# A nanobody against the PUA domain of a tRNA transglycosylase

Our target was the PUA domain of tRNA-guanine(15) transglycosylase, a tRNA-modifying enzyme from Korarchaeum cryptofilum. The site was mostly loops, with a little helix and strand, and mixed hydrophobic side chains with charged ones.

The target sequence: KGRVVVKGLFSDTVARGTTVFVKFVKEADPSIRPKSEVIVVNESDELLATGKAVLSGVEYHQYHPDHPFIIIRRHV

The starting nanobody, 120 residues long: QVQLQESGGGLVQAGGSLRLSCAASGSTSNILDYGWYRQAPGKQRELLASIDIGGYTEYADSVKDRFTISRDNAKNTVYLQINSLKPEDTAVYYCNSFVLISRDYAKTYWGQGTQVTVSS

This is the structural model for those sequences.
Amino acid sequence: KGRVVVKGLFSDTVARGTTVFVKFVKEADPSIRPKSEVIVVNESDELLATGKAVLSGVEYHQYHPDHPFIIIRRHV
Amino acid sequence: QVQLQESGGGLVQAGGSLRLSCAASGSTSNILDYGWYRQAPGKQRELLASIDIGGYTEYADSVKDRFTISRDNAKNTVYLQINSLKPEDTAVYYCNSFVLISRDYAKTYWGQGTQVTVSS
Repeated sequence: KGRVVVKGLFSDTVARGTTVFVKFVKEADPSIRPKSEVIVVNESDELLATGKAVLSGVEYHQYHPDHPFIIIRRHV
Repeated sequence: QVQLQESGGGLVQAGGSLRLSCAASGSTSNILDYGWYRQAPGKQRELLASIDIGGYTEYADSVKDRFTISRDNAKNTVYLQINSLKPEDTAVYYCNSFVLISRDYAKTYWGQGTQVTVSS
């Protein structure tokens, strides 16, 4: 299962169920493909949410910072 | 909608300092962070510093010993103190804000920029 790390300042926002926008992302597994299930963690590797990717893990860098990356399905 | 207005640029001699301001107006309650950027002629726009709603700051390595970002929440204004200026710092300086419009939609707003010109 692919793993996405969000920047610490956005962790609370994601934990409340907000979409992970490209701007939020510190790093993402390059194996992530669109429609795949992912786990979303903070910089301390603590689980924040699970969701579905709308971009690939290698190409998301090319999208505008306000573009969605992970749509949250469940959150803490 | 958020509107951003930079000010404080100008002509300054090398070694000098300026304080840039970015005043935010409009629907400012959902701003998640502010950033300061610059763009010199023929170069890509580069991130210099950011500050979030909790006061956390980050800096590009190239400027972290000379530039300081801060904000005044009561005035919805973000500042960039730029010290020990060099001719290489000549650029248009922009602020932006990242605004969460809804759970599934965000938008980045940019100011018009303020010119900083550093003479040798």

Numbering runs sequentially along each chain, without an antibody scheme. All the structures and effects on binding that you will meet came from prediction, and none from an experiment. Each candidate was made from the best design so far, which we will call the baseline, and compared with it.

## CDR3 and the surface around the target's Phe21

We began with A106F, and it would seem that this edit left predicted affinity far lower. The binder's Ala106, in CDR3, had rested against the target's Phe21. With phenylalanine there, no reliable pose emerged. Two aromatic rings can pack well, but a rigid ring was perhaps hard to accommodate where a methyl group had sufficed.

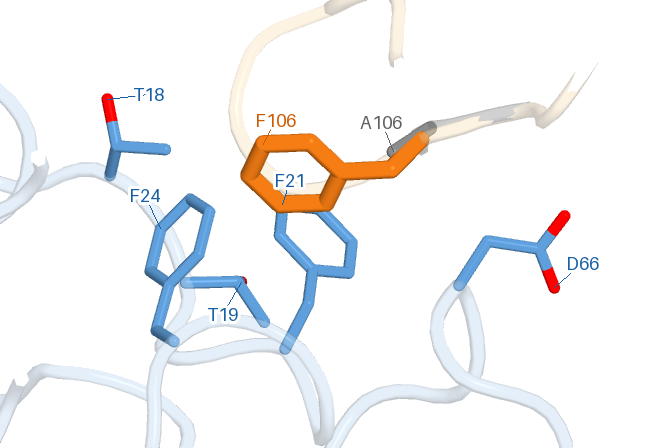
A106F laid onto the earlier pose near target Phe21, Phe24 and Asp66, with the old side chain gray, the new one orange and target residues blue. In every panel, a dashed line is a polar contact in that particular model; some don't hold up in repeat predictions, and the text doesn't count them.

F98Y/Y105W appeared highly detrimental to predicted binding, and the pose became uncertain. The binder's Phe98 had lain against the target's Phe21, Lys23, Phe24 and Asp66, while its Tyr105 only grazed Phe21. An added hydroxyl in such a well-surrounded spot was a plausible culprit, though we could not separate the edits.

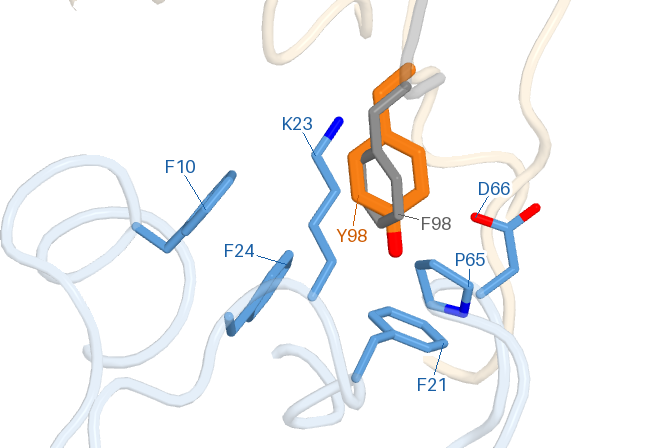
F98Y with target Phe21, Lys23, Phe24 and Asp66.

What A106N did to modelled binding was weaken it severely. Alanine's contact with the target's Phe21 gave way to a complex that could not be placed with confidence. Asparagine is smaller than phenylalanine, so its polar amide may have been as unwelcome beside that ring as its extra bulk.

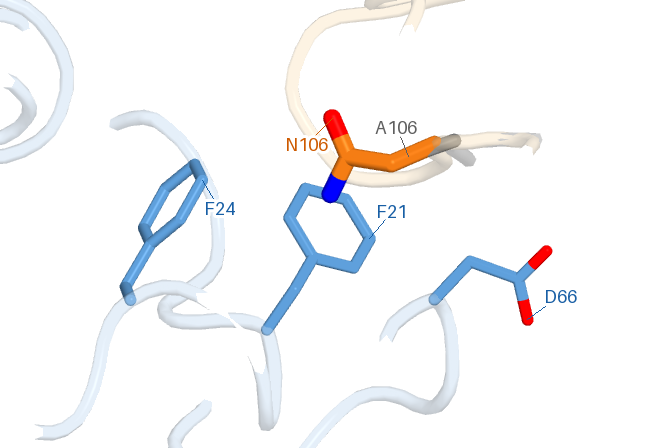
A106N laid onto the earlier pose beside target Phe21, Phe24 and Asp66.

It seemed from the prediction that L32P/F98L/L100F bound far less strongly than the baseline. The binder's Leu32, in CDR1, had touched the target's Phe10 and Phe24, and its Leu100 had touched Thr18 and Phe21. Together with the loss of the ring at 98, this reshaped three hydrophobic contacts at once, and no dependable pose remained.

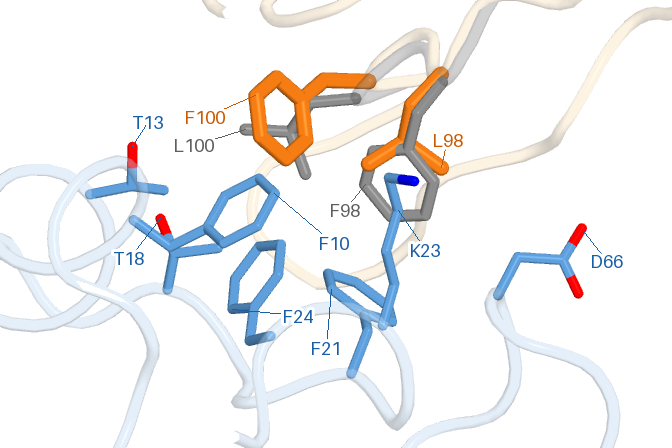
F98L and L100F laid onto the earlier pose near target Thr18, Phe21 and Phe24.

## CDR2 and its neighbouring loops

Y56R/Y105R, it would seem, raised predicted affinity. In CDR2, Tyr56 had made no steady contact, whereas Arg56 lay against the target's Leu9. Arginine's long hydrocarbon stem can pack on a leucine while its charge stays in water. Position 105 still just brushed the target's Phe21, which made 56 the likelier contributor, without proving it. Both edits entered the baseline.

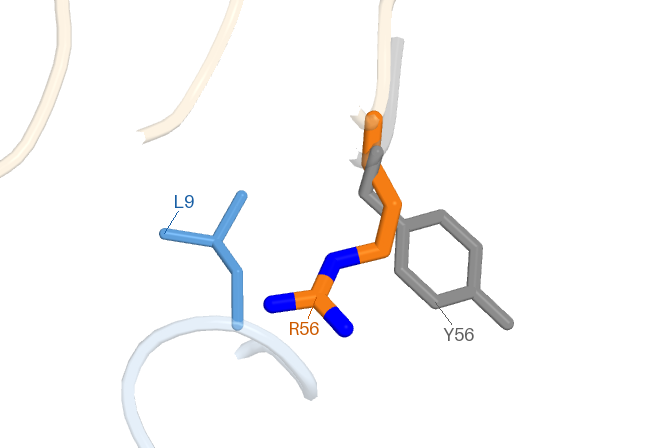
Y56R beside target Leu9.

D33E/L100V appeared detrimental to computed binding. Glu33 kept the salt bridge that the binder's Asp33 had made with the target's Lys23. The shorter Val100 still met Phe21 but exchanged Thr18 for Phe24, and the binder's Leu32 lost its own contact with Phe24. Preserving the charge pair was not enough, possibly because the packing around it had shifted.

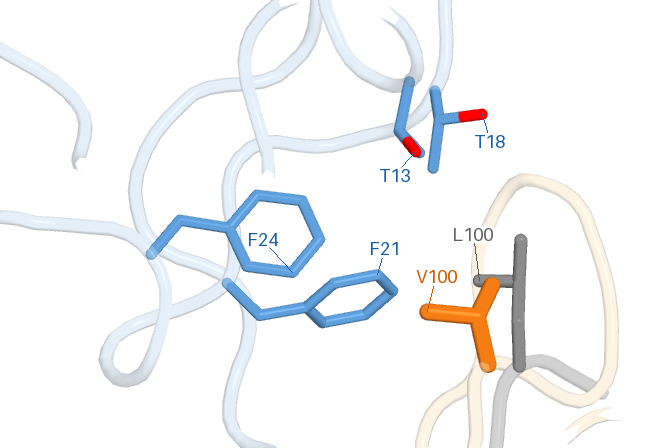
L100V among target Thr13, Thr18, Phe21 and Phe24.

In the model, what D52V/A106M/K107N did to binding was weaken it. Val52 lay against the target's Leu9 as aspartate had, and position 107 still only skimmed Asp66. Met106 reached beyond Phe21 to Lys23 and Asp66. But look at the binder's Phe98: it gained the target's Pro65 and lost both Phe21 and Phe24. The flexible methionine may have found room at its neighbour's expense.

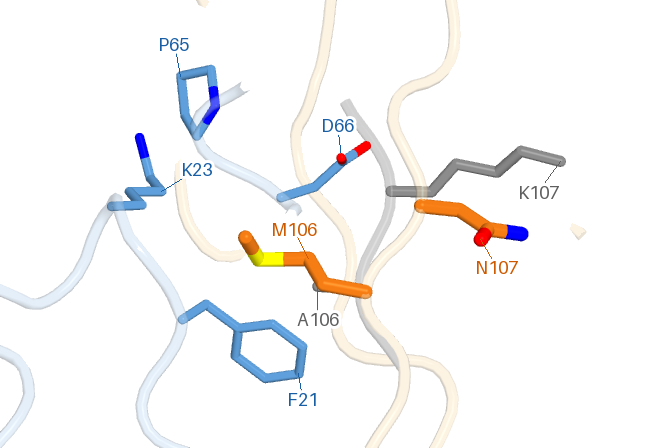
A106M and K107N with target Phe21, Lys23, Pro65 and Asp66.

It seemed that L32P/D52S/R103F bound far less strongly than the baseline, with no convincing predicted pose. The binder's Arg103 had lain along the target's Gly17 and Thr18, hydrogen bonding backbone to backbone with Thr19. Such a bond needs no particular side chain, so the harm could equally have come from proline constraining CDR1 or serine offering less to the target's Leu9.

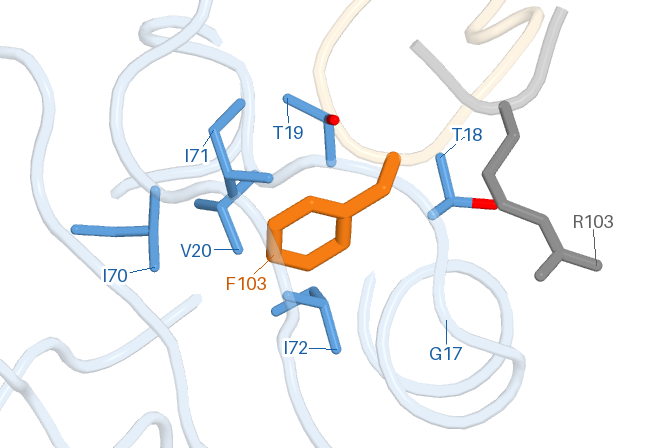
R103F laid onto the earlier pose near target Gly17, Thr18 and Thr19.

## Around the target's Lys23 and Phe24

It would seem that D33N/F98Y left modelled affinity much lower. Asparagine removed the charge that paired with the target's Lys23, and tyrosine again added a hydroxyl to the binder's ring beside that same lysine. Either might have unsettled this patch, but the pose was too uncertain to tell us which.

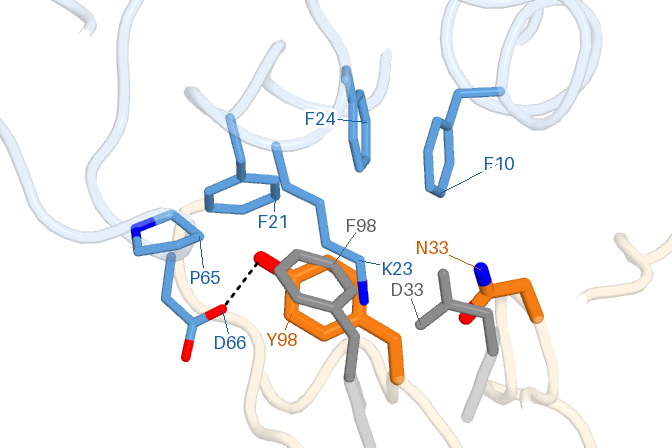
F98Y and D33N with target Phe10, Phe21, Lys23 and Phe24.

L32R/F98W/D104N appeared very damaging to predicted binding. It put a charge where leucine had met the target's Phe10 and Phe24, enlarged the ring at 98, and neutralized the binder's Asp104, which had hydrogen bonded to the target's Thr19. Without a trustworthy pose, we could not divide the blame.

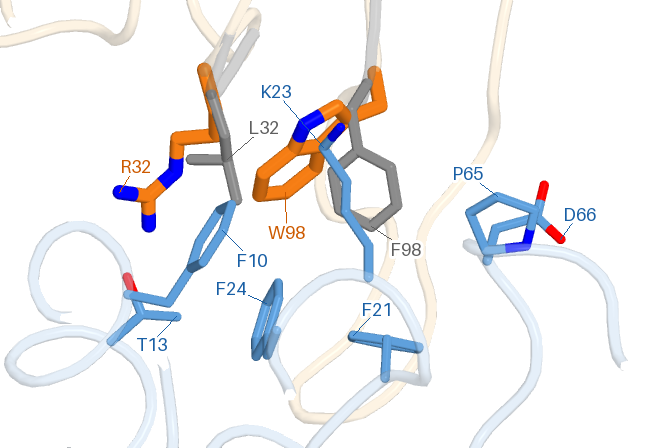
F98W and L32R laid onto the earlier pose near target Phe10, Phe21 and Phe24.

What D33A/G55D/R105Y did to computed binding was weaken it. Ala33 touched the target's Phe10 but could not form the salt bridge to Lys23. Asp55 grazed the target's Leu9, where glycine had made no steady contact, and the restored Tyr105 brushed Phe21 as arginine had. The missing salt bridge was the most natural explanation.

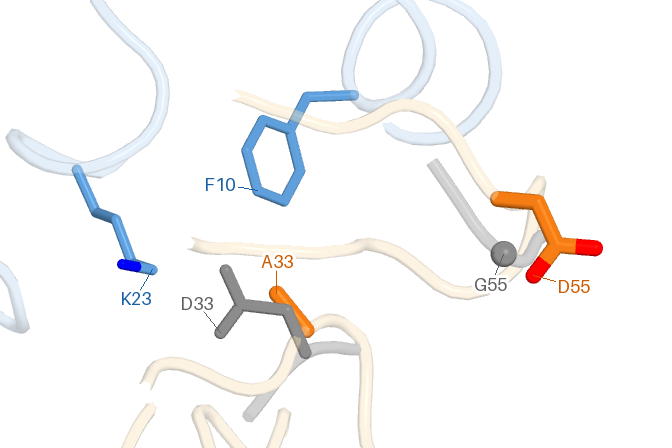
D33A and G55D, with target Phe10 and Lys23 drawn.

## Contacts at the target's Thr19 and Leu9

It seemed that the D104Y variant bound about as strongly as the baseline in the prediction. Aspartate's hydrogen bond to the target's Thr19 was replaced by light touches on Thr19, Phe21, Pro68 and Ile71, and the binder's Arg103 came away from Gly17. That hydrogen bond was apparently replaceable and a ring tolerated, but the edit was not kept.

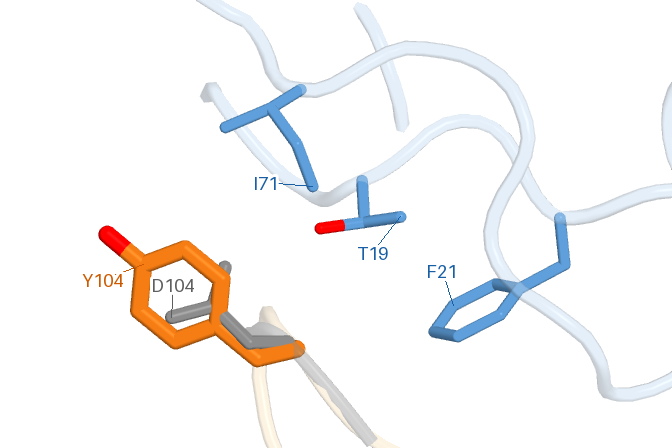
D104Y near target Thr19, Phe21 and Ile71.

D52N, it would seem, left predicted affinity far higher. Asn52 kept aspartate's packing against the target's Leu9 and added a hydrogen bond to that residue's backbone. The two side chains have nearly the same shape, but an amide can donate a hydrogen bond where a carboxylate only accepts. Shedding a charge beside a leucine probably helped too. Here the credit belonged to a single edit, and it joined the baseline.

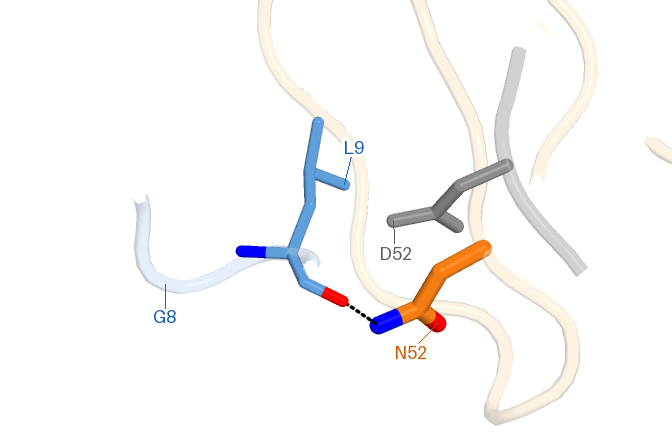
D52N beside target Gly8 and Leu9.

## Across the three binding loops

L32F/R56P/A106G appeared strongly detrimental to modelled binding. In the new baseline, the binder's Arg56 lay on the target's Gly8 and Leu9 and formed a salt bridge with Glu43. Proline kept only a glancing contact with Leu9. Position 32 moved from the target's Phe24 to Thr13, and Gly106 only brushed Phe21 and Asp66. The binder's Leu100 also lost Thr18, and its Arg103 lost the backbone pairing with Thr19, so all three loops were disturbed.

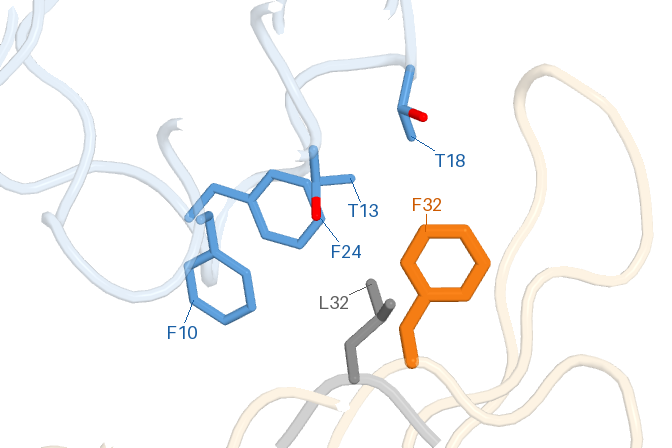
L32F among target Phe10, Thr13, Thr18 and Phe24.

What D33R/F98M/D104W did to predicted binding was weaken it drastically, leaving no credible pose. The binder's Asp33 had touched the target's Phe10 and paired with Lys23, so arginine presumably set like charges against each other. Methionine also removed the ring at 98, while tryptophan added bulk at 104, where aspartate by now made only faint contacts.

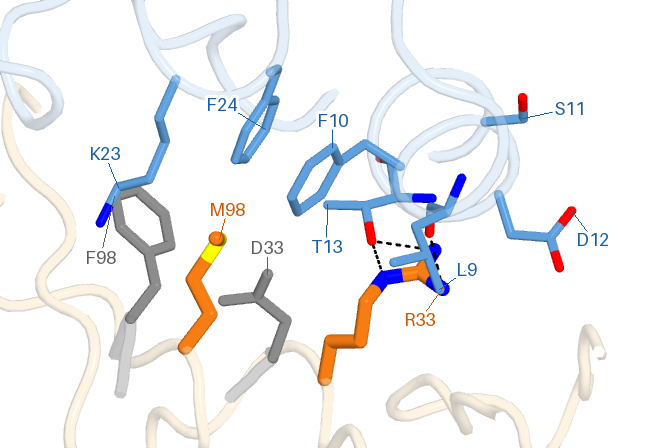
F98M and D33R with target Phe10, Lys23 and Phe24.

It seemed that D33S/D104A bound far less strongly than the baseline in the model. Ser33 only grazed the target's Phe10 and Lys23, with no salt bridge, and Ala104 remained as peripheral as aspartate. The binder's Leu32 lost the target's Phe24, and its Arg103 lost the backbone pairing with Thr19. Since 104 had contributed so little, suspicion fell mainly on position 33.

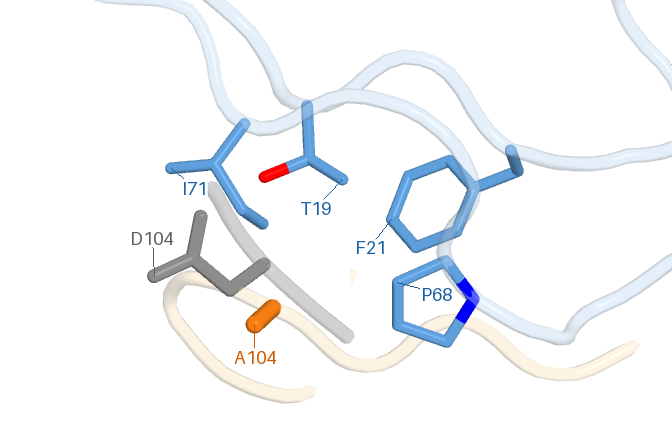
D104A near target Thr19, Phe21, Pro68 and Ile71.

It would seem that E58G/A106P left computed affinity much lower, and the pose was unresolved. The binder's Glu58 had packed against the target's Leu9, though close to the like charge of Glu43. Glycine removed the possible repulsion and the packing together. Proline, replacing the alanine against the target's Phe21, may also have distorted CDR3, masking any benefit.

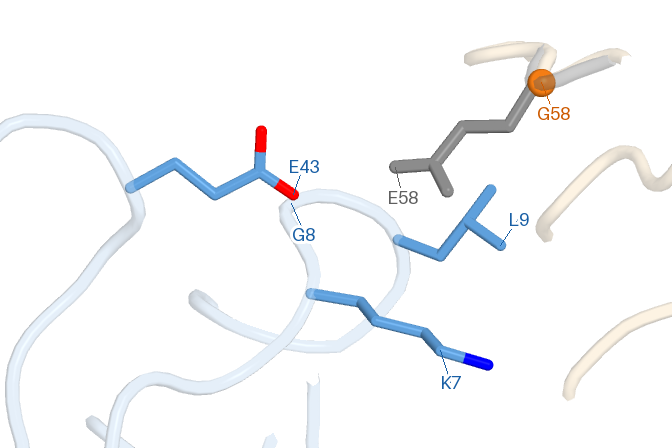
E58G laid onto the earlier pose near target Gly8, Leu9 and Glu43.

S50N/F98W/R105I appeared highly detrimental to predicted binding. Yet Asn50 sat more closely on the target's Leu9 than serine had, Trp98 kept Phe21, Lys23 and Phe24 while hydrogen bonding to Asp66, and position 105 still brushed Phe21. The binder's Arg56 and Arg103 even gained hydrogen bonds to the target's backbone at Gly8 and Gly17, respectively. Its Leu32 did lose Phe24, but the contacts did not explain so large a fall.

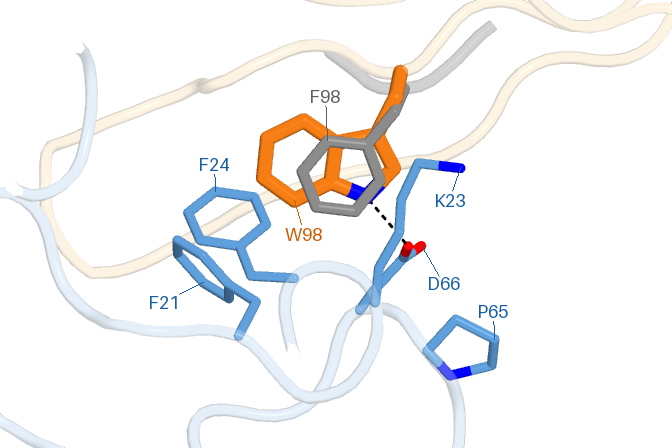
F98W among target Phe21, Lys23, Phe24, Pro65 and Asp66.

What I101L/R103E/D104F did to modelled binding was strengthen it. Position 101 had no steady contact before or after. Glu103 kept a backbone hydrogen bond to the target's Thr19, but gave up arginine's backbone-to-backbone pairing and its contact with Gly17. Phe104 settled against the target's Ile71, where aspartate had only skimmed Thr19, Phe21 and Pro68. That hydrophobic contact may have helped, though tyrosine alone had earlier been neutral and no edit here was isolated. All three were kept.

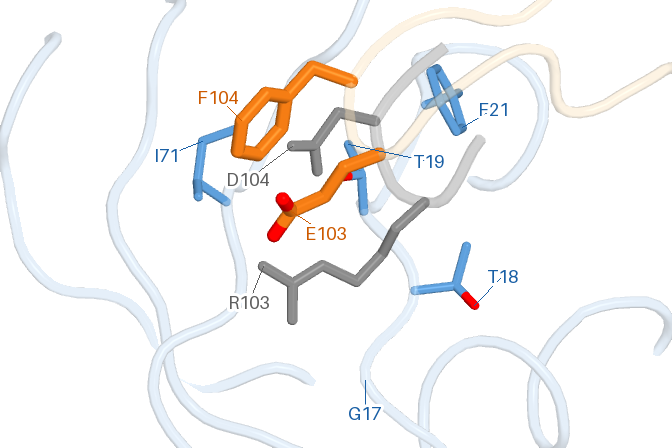
R103E and D104F with target Gly17, Thr19, Phe21 and Ile71.

## What this target asks of a binder

That candidate was the best overall, carrying D52N, Y56R, I101L, R103E, D104F and Y105R. It was predicted to bind far better than the starting nanobody, with a confidently modelled interface.

Its sequence: QVQLQESGGGLVQAGGSLRLSCAASGSTSNILDYGWYRQAPGKQRELLASINIGGRTEYADSVKDRFTISRDNAKNTVYLQINSLKPEDTAVYYCNSFVLLSEFRAKTYWGQGTQVTVSS

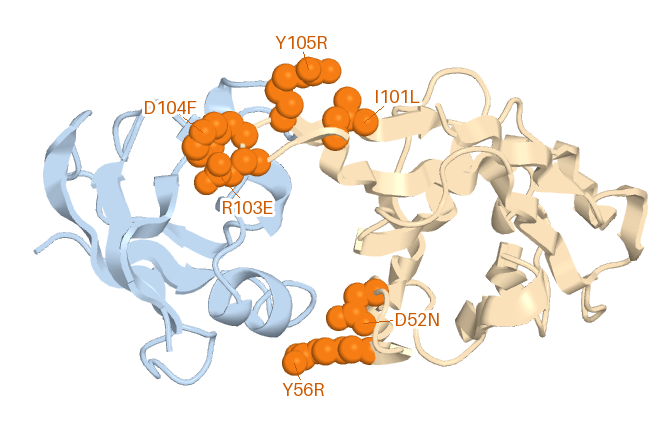
The final complex, with the target pale blue, the binder pale orange and side chains that differ from the start as orange spheres.

So what did the predictions favor? Around the target's Leu9, they favored asparagine at binder position 52, hydrogen bonding to the backbone, which was the clearest single gain. Arg56 packed alongside it, supported by Ser50 and Glu58.

Against the target's Phe21, Lys23 and Phe24, they favored keeping the binder's Phe98, flanked by leucine at 100 and a small, nonpolar alanine at 106. Aspartate at 33 supplied the negative partner for Lys23. Towards the edge, the best design set a hydrophobic ring at 104 against the target's Ile71, with hydrogen bonds from its Glu103 backbone to Thr19 and from its Thr108 to Asp66.

The predictions argued most directly against an aromatic ring or an amide at binder position 106. Every candidate that replaced Leu32, Asp33, Phe98 or Leu100, or introduced a proline, also fared worse, although those edits always came with others. The favored approach was to preserve that central fit and refine the contacts around it.